Designing a minibinder against SON protein

This site on SON protein poses a mixed chemical problem. Nonpolar side chains from helix and strand lie among acidic residues, basic residues and polar loops. A binder has to cover the nonpolar surface while offering partners to any polar groups it takes away from water. The binder here is a helical miniprotein of 73 residues. Every structure and outcome below is computed, and none has been confirmed by experiment.

Target sequence: MYAKCREYLIDRLRASGIQMEPITSLKKLQLYRNSHVGAVLFDEETLERDGSRRVFKDTDGNPKTRTCLFKRNVVFDVVIGEFNAEKLDAIYQRFLEILGKGLYINGDFVYVEPSEAEWAEDEDSILAAKIAVKIRVTFSGGVYADTPRQSLKDKELDIDHGQK

Starting binder sequence: QDTNARLSSALQRALNGGEEAVEEFERALDESPDDDPPTGNVLLIIFMVLRRRARSSPEQLARIRRAIRRRAR

Backbone model:
């Protein structure tokens, strides 16, 4: 989950106009010197015990019960920096437009949600220019256990899935 | 050692230290050469990332932010 969610944000930053490999560690950010910057920095992960269940059919058509053992939330700080406010706003607007609702990871739809945005401004400008923004982005997925499930109705409908 | 790396380390200590750590950060900023831009912008970005979990008081955080902004000029 972590690695795929990080890659998702990296790809969205690149598609939004970031022209460097987005920085993924604080150590690399400390050494970076260009005003044009994108970064995806892991913040935290939370686990919440759950127990909700759903029925589904696997790729072979076998009925399964999926139990959500834990709700898993992974949080990143996404940073966009630019030379001036117009360039910053263009990338930021595009990033929000293409961020999407989430991604599939191993058949689970992991939801993505941006929240708190913080702005850094150039204090030397009489018009106070915005030169960086940090967006907190949460990915919401789960840890699952799948168990076999069988019903008389599913046996009667096996013809629908015998094509696998 | 890179000026940004040194100042970033001092910033991280100031965000979780007491008055002495904040004073050390301010001194490190004052002693740093001004010929290495965009050092102020990088420090401000690092502050924005780390302040959510900082243990320093709101007053100390405001003091740190002001010091970074003075350096960025």
């Amino acid at each position: 989950m972590y690695a795929k969610c990080r890659e998702y944000l990296i790809d969205r930053l690149r598609a939004s106009g970031i022209q460097m490999e987005p920085i993924t560690s604080l150590k690399k950010l400390q050494l970076y010197r260009n005003s044009h910057v994108g970064a995806v920095l892991f913040d935290e992960e939370t686990l919440e015990r759950d127990g909700s269940r759903r029925v589904f059919k696997d790729t072979d058509g076998n009925p399964k019960t999926r139990t959500c053992l834990f709700k898993r939330n992974v949080v990143f700080d996404v940073v966009i920096g630019e030379f001036n406010a117009e360039k910053l706003d263009a990338i930021y607007q595009r990033f929000l437009e293409i961020l999407g609702k989430g991604l599939y990871i191993n058949g689970d739809f992991v939801y993505v949600e941006p929240s708190e945005a913080e702005w850094a401004e150039d204090e030397d400008s009489i018009l106070a220019a915005k030169i960086a923004v940090k967006i907190r982005v949460t990915f919401s997925g789960g840890v699952y256990a799948d168990t076999p499930r069988q019903s008389l109705k599913d046996k009667e409908l096996d013809i629908d899935h015998g094509q696998k | 050692q890179d000026t940004n790396a040194r100042l970033s380390s001092a910033l991280q200590r100031a965000l979780n230290g007491g008055e002495e750590a904040v004073e050390e950060f301010e001194r490190a900023l004052d002693e740093s050469p001004d010929d290495d831009p965009p050092t102020g912008n990088v420090l401000l970005i690092i502050f924005m990332v780390l302040r959510r979990r900082a243990r320093s008081s709101p007053e100390q955080l405001a003091r740190i932010r002001r010091a970074i902004r003075r350096r960025a000029r």

Each mutant is made from, and compared with, the current lead, which is initially the starting binder.

Mutant 1. The binder receives V42I, I45E and A72I. In its third helix, V42 grazes target L29, Q30 and Y32, and I45 rests on target V79 and A132; A72, in the fourth helix, has no regular partner. According to the prediction, these mutations make the binder worse at holding the target, so they are dropped. No reliable bound arrangement emerges. Placing a charged glutamate against nonpolar surface is a plausible cause, though the three changes cannot be separated.

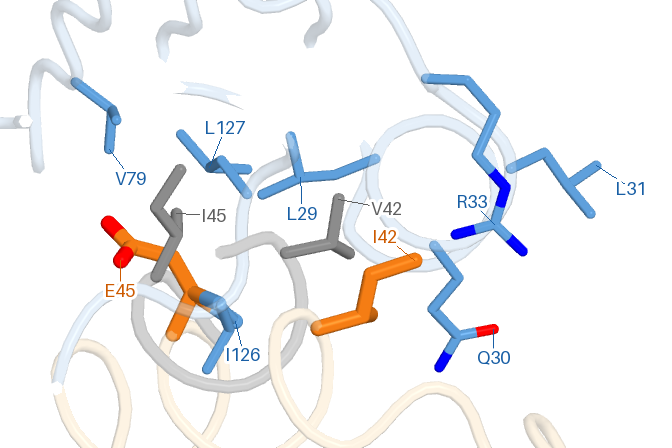
Binder V42I and I45E near target L29, Q30 and V79, with old side chains in gray, new ones in orange and target residues in blue. The close-ups each come from a single predicted structure, whose polar contacts are dashed; some don't hold up in repeat predictions, and the text doesn't count them.

Mutant 2. This mutant combines I46R, R53N and R69V. Binder I46, in the third helix, lies against target L26, L29 and Q30. Binder R53, in the following loop, forms salt bridges with target D43 and E44, and binder R69, in the fourth helix, touches target E123. Per the model, the combination probably lowers affinity, and the current lead stays. The binder cannot be placed with confidence. A charge introduced beside leucines and the removal of salt bridges could each contribute.

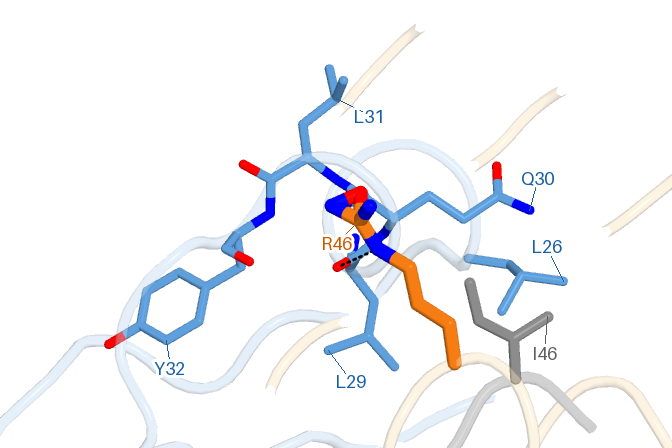
Binder I46R with target L26, L29 and Q30.

Mutant 3. P38T replaces a proline early in the binder's third helix that has no consistent target contact. The predicted outcome is a complex of about the same stability, and the mutation is not kept. T38 now leans on target R33. Elsewhere, binder I45 gains contact with target L29 while binder R53 loses its salt bridge to target E44, so small gains and losses may cancel.

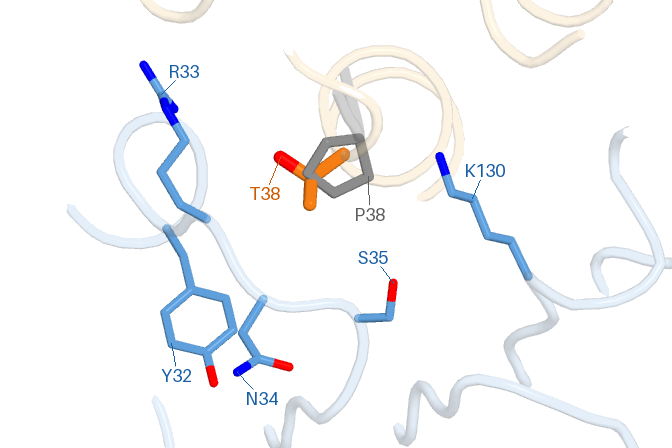
Binder P38T with target R33, N34 and S35.

Mutant 4. R51N changes a third-helix arginine that pairs with target E118. Should it be adopted, the target is expected to be held about equally tightly, so the current lead stands. The shorter, neutral N51 hardly reaches E118. This salt bridge seems to add little, as is common when water competes for both charges.

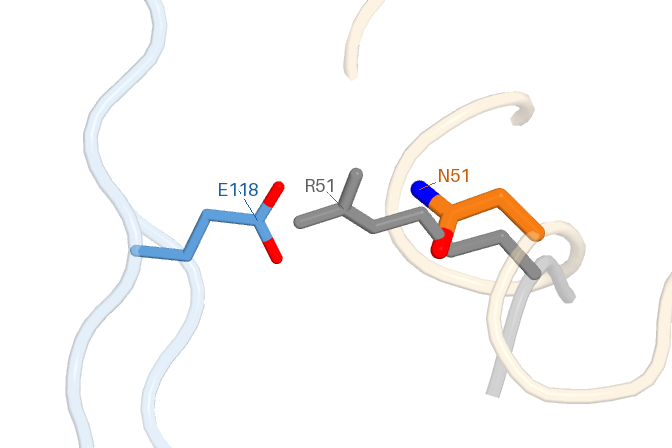
Binder R51N with target E118.

Mutant 5. D2N removes the charge from a loop residue near the binder's amino terminus, which touches target L31 and pairs with target R33. The prediction marks it as roughly affinity-neutral, and it is set aside. N2 only brushes target Q30, L31 and R33, suggesting that this ion pair is also dispensable.

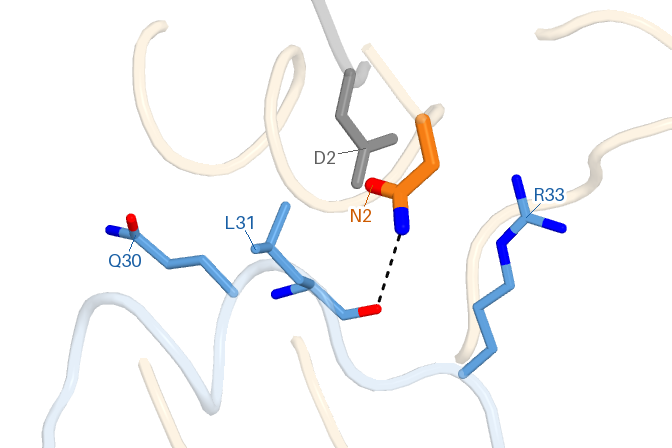
Binder D2N with target Q30, L31 and R33.

Mutant 6. N41F replaces a third-helix asparagine that just reaches target I131. According to the prediction, it makes the binder far better at holding the target, and this mutant becomes the current lead. F41 nestles against target S35, K130, I131 and A132, and binder V42 settles onto target Q30. The broad aromatic ring probably buries surface that asparagine leaves uncovered. Even polar residues such as serine and lysine offer carbon atoms for a ring to rest on.

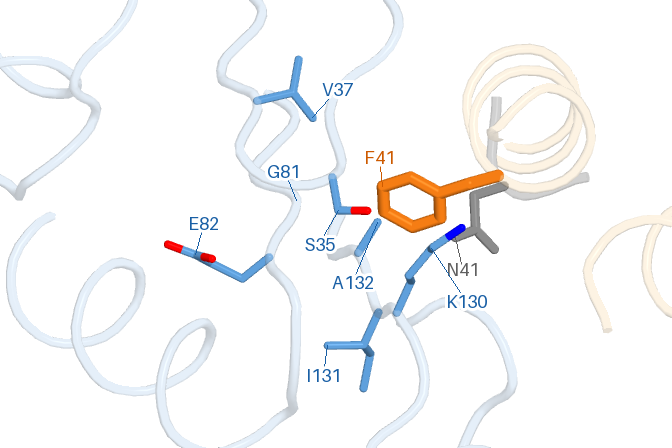
Binder N41F with target S35, K130, I131 and A132.

Mutant 7. I45A shortens the third-helix isoleucine, which in the current lead sits on target L29 and V79. Per the model, it probably lowers affinity greatly, and it is rejected. The prediction yields no dependable complex. This single mutation isolates the importance of I45: a methyl group is presumably too small to span the nonpolar surface between the target's helix and strand.

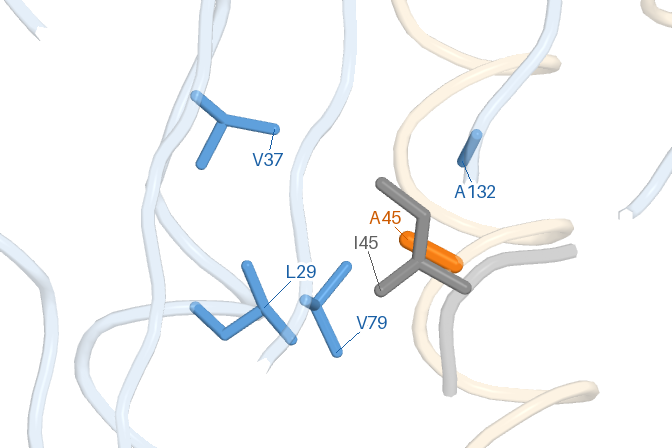
Binder I45A with target L29, V37, V79 and A132.

Mutant 8. V42A shortens the third-helix valine that now lies against target Q30. The computed outcome is a less stable complex, so valine stays. A42 only skims target L29, Q30 and Y32, and binder M48 loses contact with target E118. Valine's modest contact may help seat the whole helix.

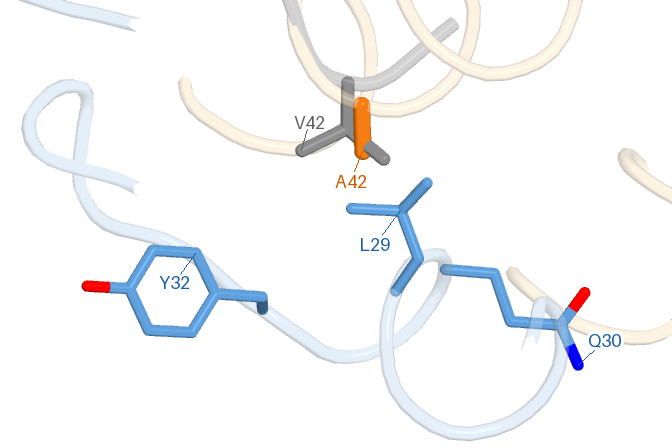
Binder V42A with target L29, Q30 and Y32.

Mutant 9. N4Q lengthens a side chain in the binder's first helix that hydrogen bonds to the backbone of target Q30. With this mutation, the target is predicted to be held more tightly, and it joins N41F in the current lead. Q4 bonds to the backbone of both target Q30 and Y32, so the extra methylene probably gives its amide a better reach. Other contacts shift too: binder P38 gains target N34 and binder I45 gains target A132, while binder V42 and M48 lose target Q30 and V133, respectively.

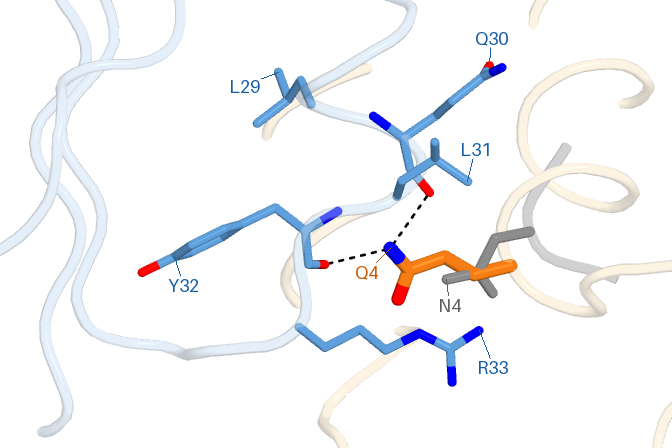
Binder N4Q with target Q30, L31 and Y32.

Mutant 10. S9D, G40L and F41Q come together. Binder S9, in the first helix, and G40, in the third, lack steady partners, whereas F41 covers target S35, G81, K130, I131 and A132. The set is computed to be about affinity-neutral and is not carried forward. D9 hydrogen bonds to target Q30, L40 meets target L127, and Q41 bonds to the backbone of target S35, E82 and I131. Some other contacts lapse, including the bond from binder S8 to target Q30. The new interactions may offset the missing ring, but this does not show that glutamine alone could replace it.

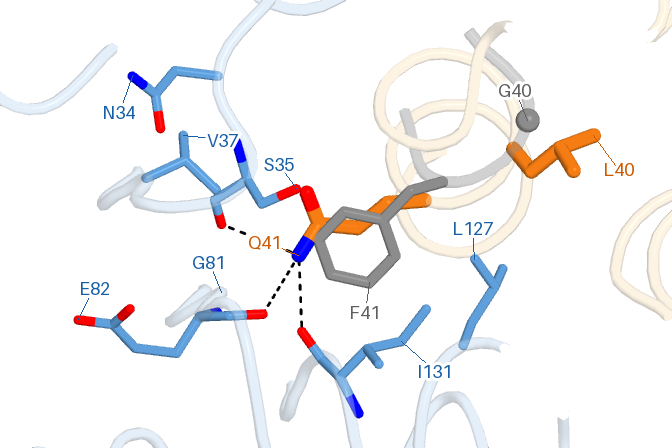
Binder F41Q and G40L with target S35, E82, L127 and I131.

Mutant 11. F41L exchanges the same ring, spread over target S35, G81 and K130 through A132, for a branched aliphatic group. According to the prediction, the binder becomes worse at holding the target, and phenylalanine remains. The new leucine keeps target S35, K130 and I131 but misses G81 and A132. Size and shape therefore seem to matter here beyond nonpolar character.

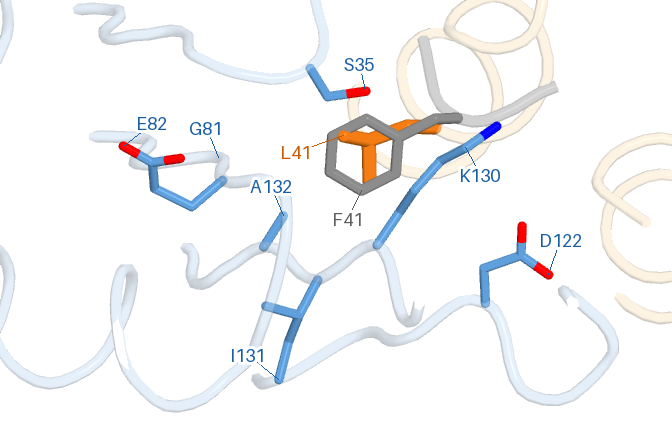
Binder F41L with target S35, G81, K130, I131 and A132.

Mutant 12. The mutations are L44R, R52M and R53M. Binder L44, in the third helix, rests on target A120, and binder loop residues R52 and R53 both pair with target D43 and E44. Per the model, the set probably lowers affinity sharply, and it is discarded. R44 hydrogen bonds to the backbone of target K130, but M52 finds no lasting partner and M53 scarcely meets target D43. Lost charge pairing is a likely cause, even though binder R52 no longer crowds the like-charged target R136. L44R may share the blame.

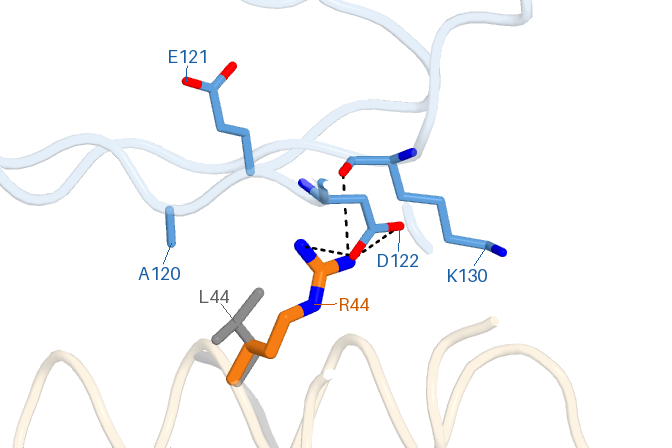
Binder L44R with target A120, D122 and K130.

Mutant 13. R53L alone replaces the loop arginine that pairs with target D43 and E44 and hydrogen bonds to the D43 backbone. Should it be adopted, the target is predicted to be held far more weakly, so the current lead is unchanged. No trustworthy binding geometry is found. Leucine offers neither a charge nor a side-chain hydrogen bond donor, which probably makes it a poor match for this acidic patch.

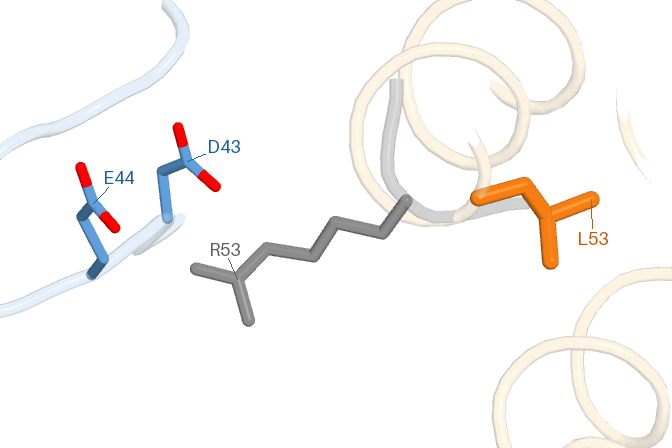
Binder R53L with target D43 and E44.

Mutant 14. P38T is combined with R51K and R53K. Binder P38 now touches target R33 and N34, binder R51 pairs with target E118, and binder R53 engages target D43 and E44. The prediction marks the trio as affinity-enhancing, and all three enter the current lead. T38 and K51 keep the same partners. K53 retains the salt bridge and backbone bond to target D43 but lacks the bridge to E44. These contacts do not explain the gain, and no single mutation can be credited; P38T alone made little difference in the starting binder.

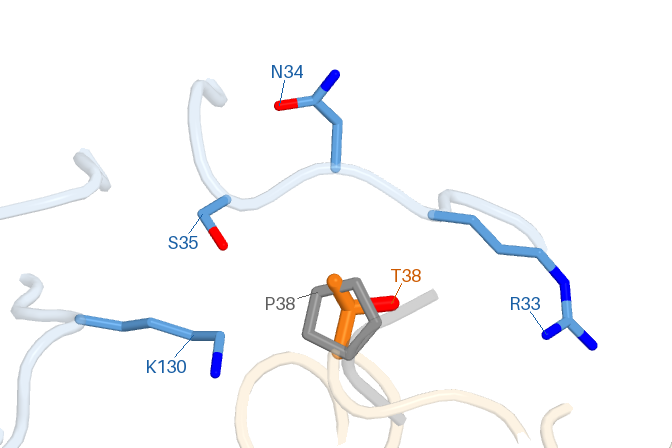
Binder P38T with target R33, N34, S35 and K130.

Mutant 15. F41N restores the starting residue where the ring contacts target S35, G81, K130, I131 and A132. The modelled outcome is a destabilized complex, and F41 is retained. N41 hydrogen bonds to target S35 and touches I131, while binder I45 loses target L29. That polar contact apparently cannot repay the loss of the ring's broad coverage, in agreement with mutant 6.

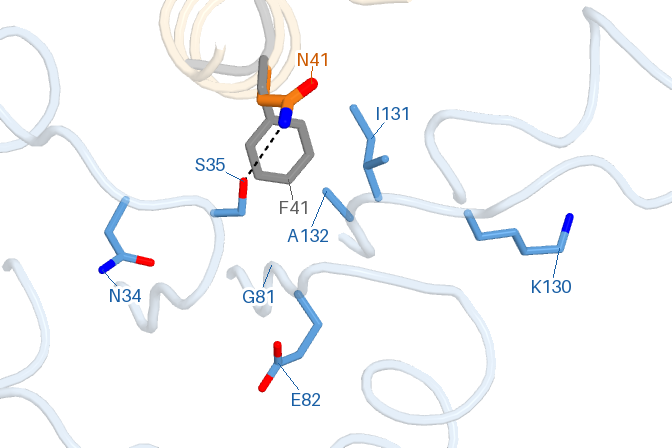
Binder F41N with target S35, G81, I131 and A132.

Mutant 16. This mutant carries T38R, I45F and K53E. Binder T38 lies against target R33 and N34, binder I45 against target L29, V79 and A132, and binder K53 pairs with target D43. With these mutations, the target is expected to be held far more weakly, and none is kept. The model cannot settle on a bound structure. Each change is suspect: arginine may repel target R33, phenylalanine may overfill the space isoleucine occupies, and glutamate may repel target D43 and E44.

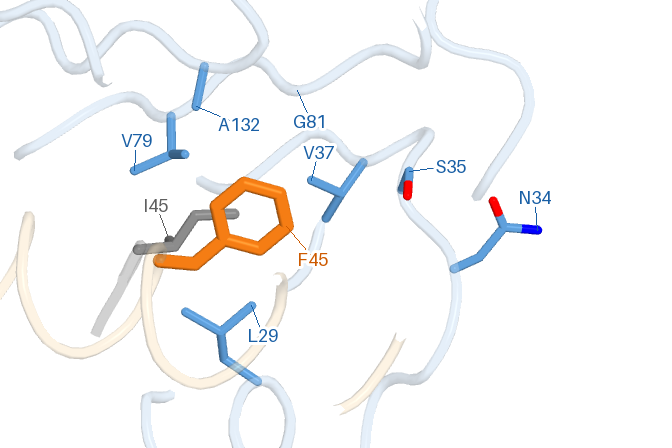
Binder I45F with target L29, V37, V79 and A132.

Mutant 17. A72S adds a hydroxyl to a fourth-helix residue with no persistent target contact. It is predicted to be about affinity-neutral, and the current lead stands. S72 likewise finds no partner, probably because it lies outside the interface. Binder M48 gains contacts with target A132 and V133, without evident benefit.

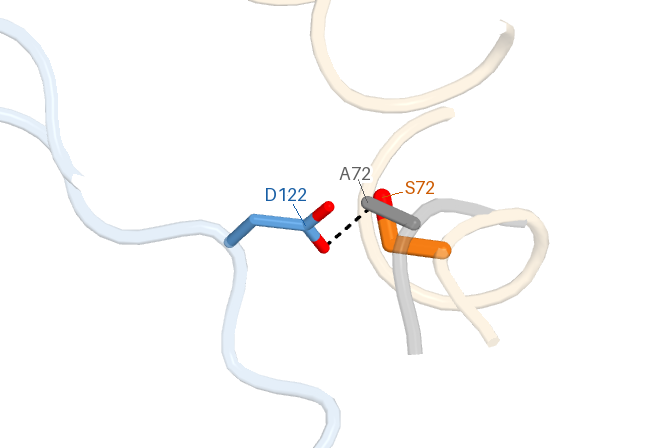
Binder A72S with target D122.

The best design overall is mutant 14, which carries N4Q, P38T, N41F, R51K and R53K. It is predicted to hold the target far better than the starting binder, and its interface is modelled with confidence.

Final binder sequence: QDTQARLSSALQRALNGGEEAVEEFERALDESPDDDPTTGFVLLIIFMVLKRKARSSPEQLARIRRAIRRRAR

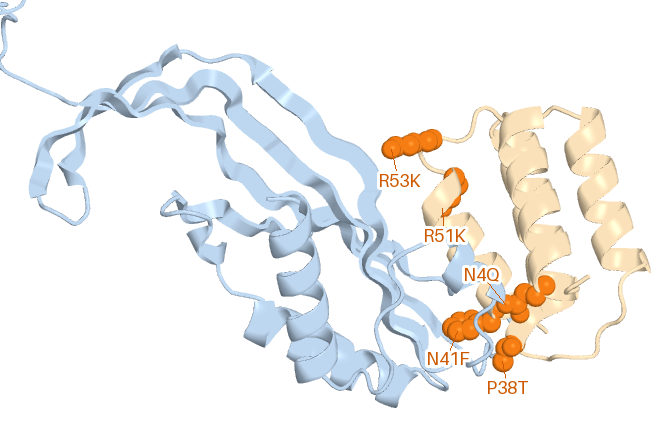
The whole final complex, with the target in pale blue, the binder in pale orange and side chains that differ from the start as orange spheres.

For this target, the predictions favor a largely nonpolar helix face flanked by polar contacts. On the binder's third helix, they favor an aromatic ring at position 41, covering target S35, G81 and K130 through A132, and isoleucine at position 45, against target L29, V79 and A132. Valine is preferred to alanine at binder position 42. Binder L44, I46, M48, V49 and L50 extend this face in the model, although none is tested alone.

At the flanks, the predictions favor glutamine at binder position 4, long enough to reach the backbone of target Q30 and Y32, and lysine or arginine at binder position 53, facing target D43. Binder R52 engages the same acidic patch, but its own contribution is not isolated. The salt bridges from binder positions 2 and 51 appear dispensable. The changes to avoid are shrinking binder residues 42 or 45, replacing the ring at 41 with leucine or asparagine, and removing the positive charge at 53. Charges at binder positions 44, 45 or 46 and a ring at 45 also deserve caution, though that evidence comes only from combined mutations.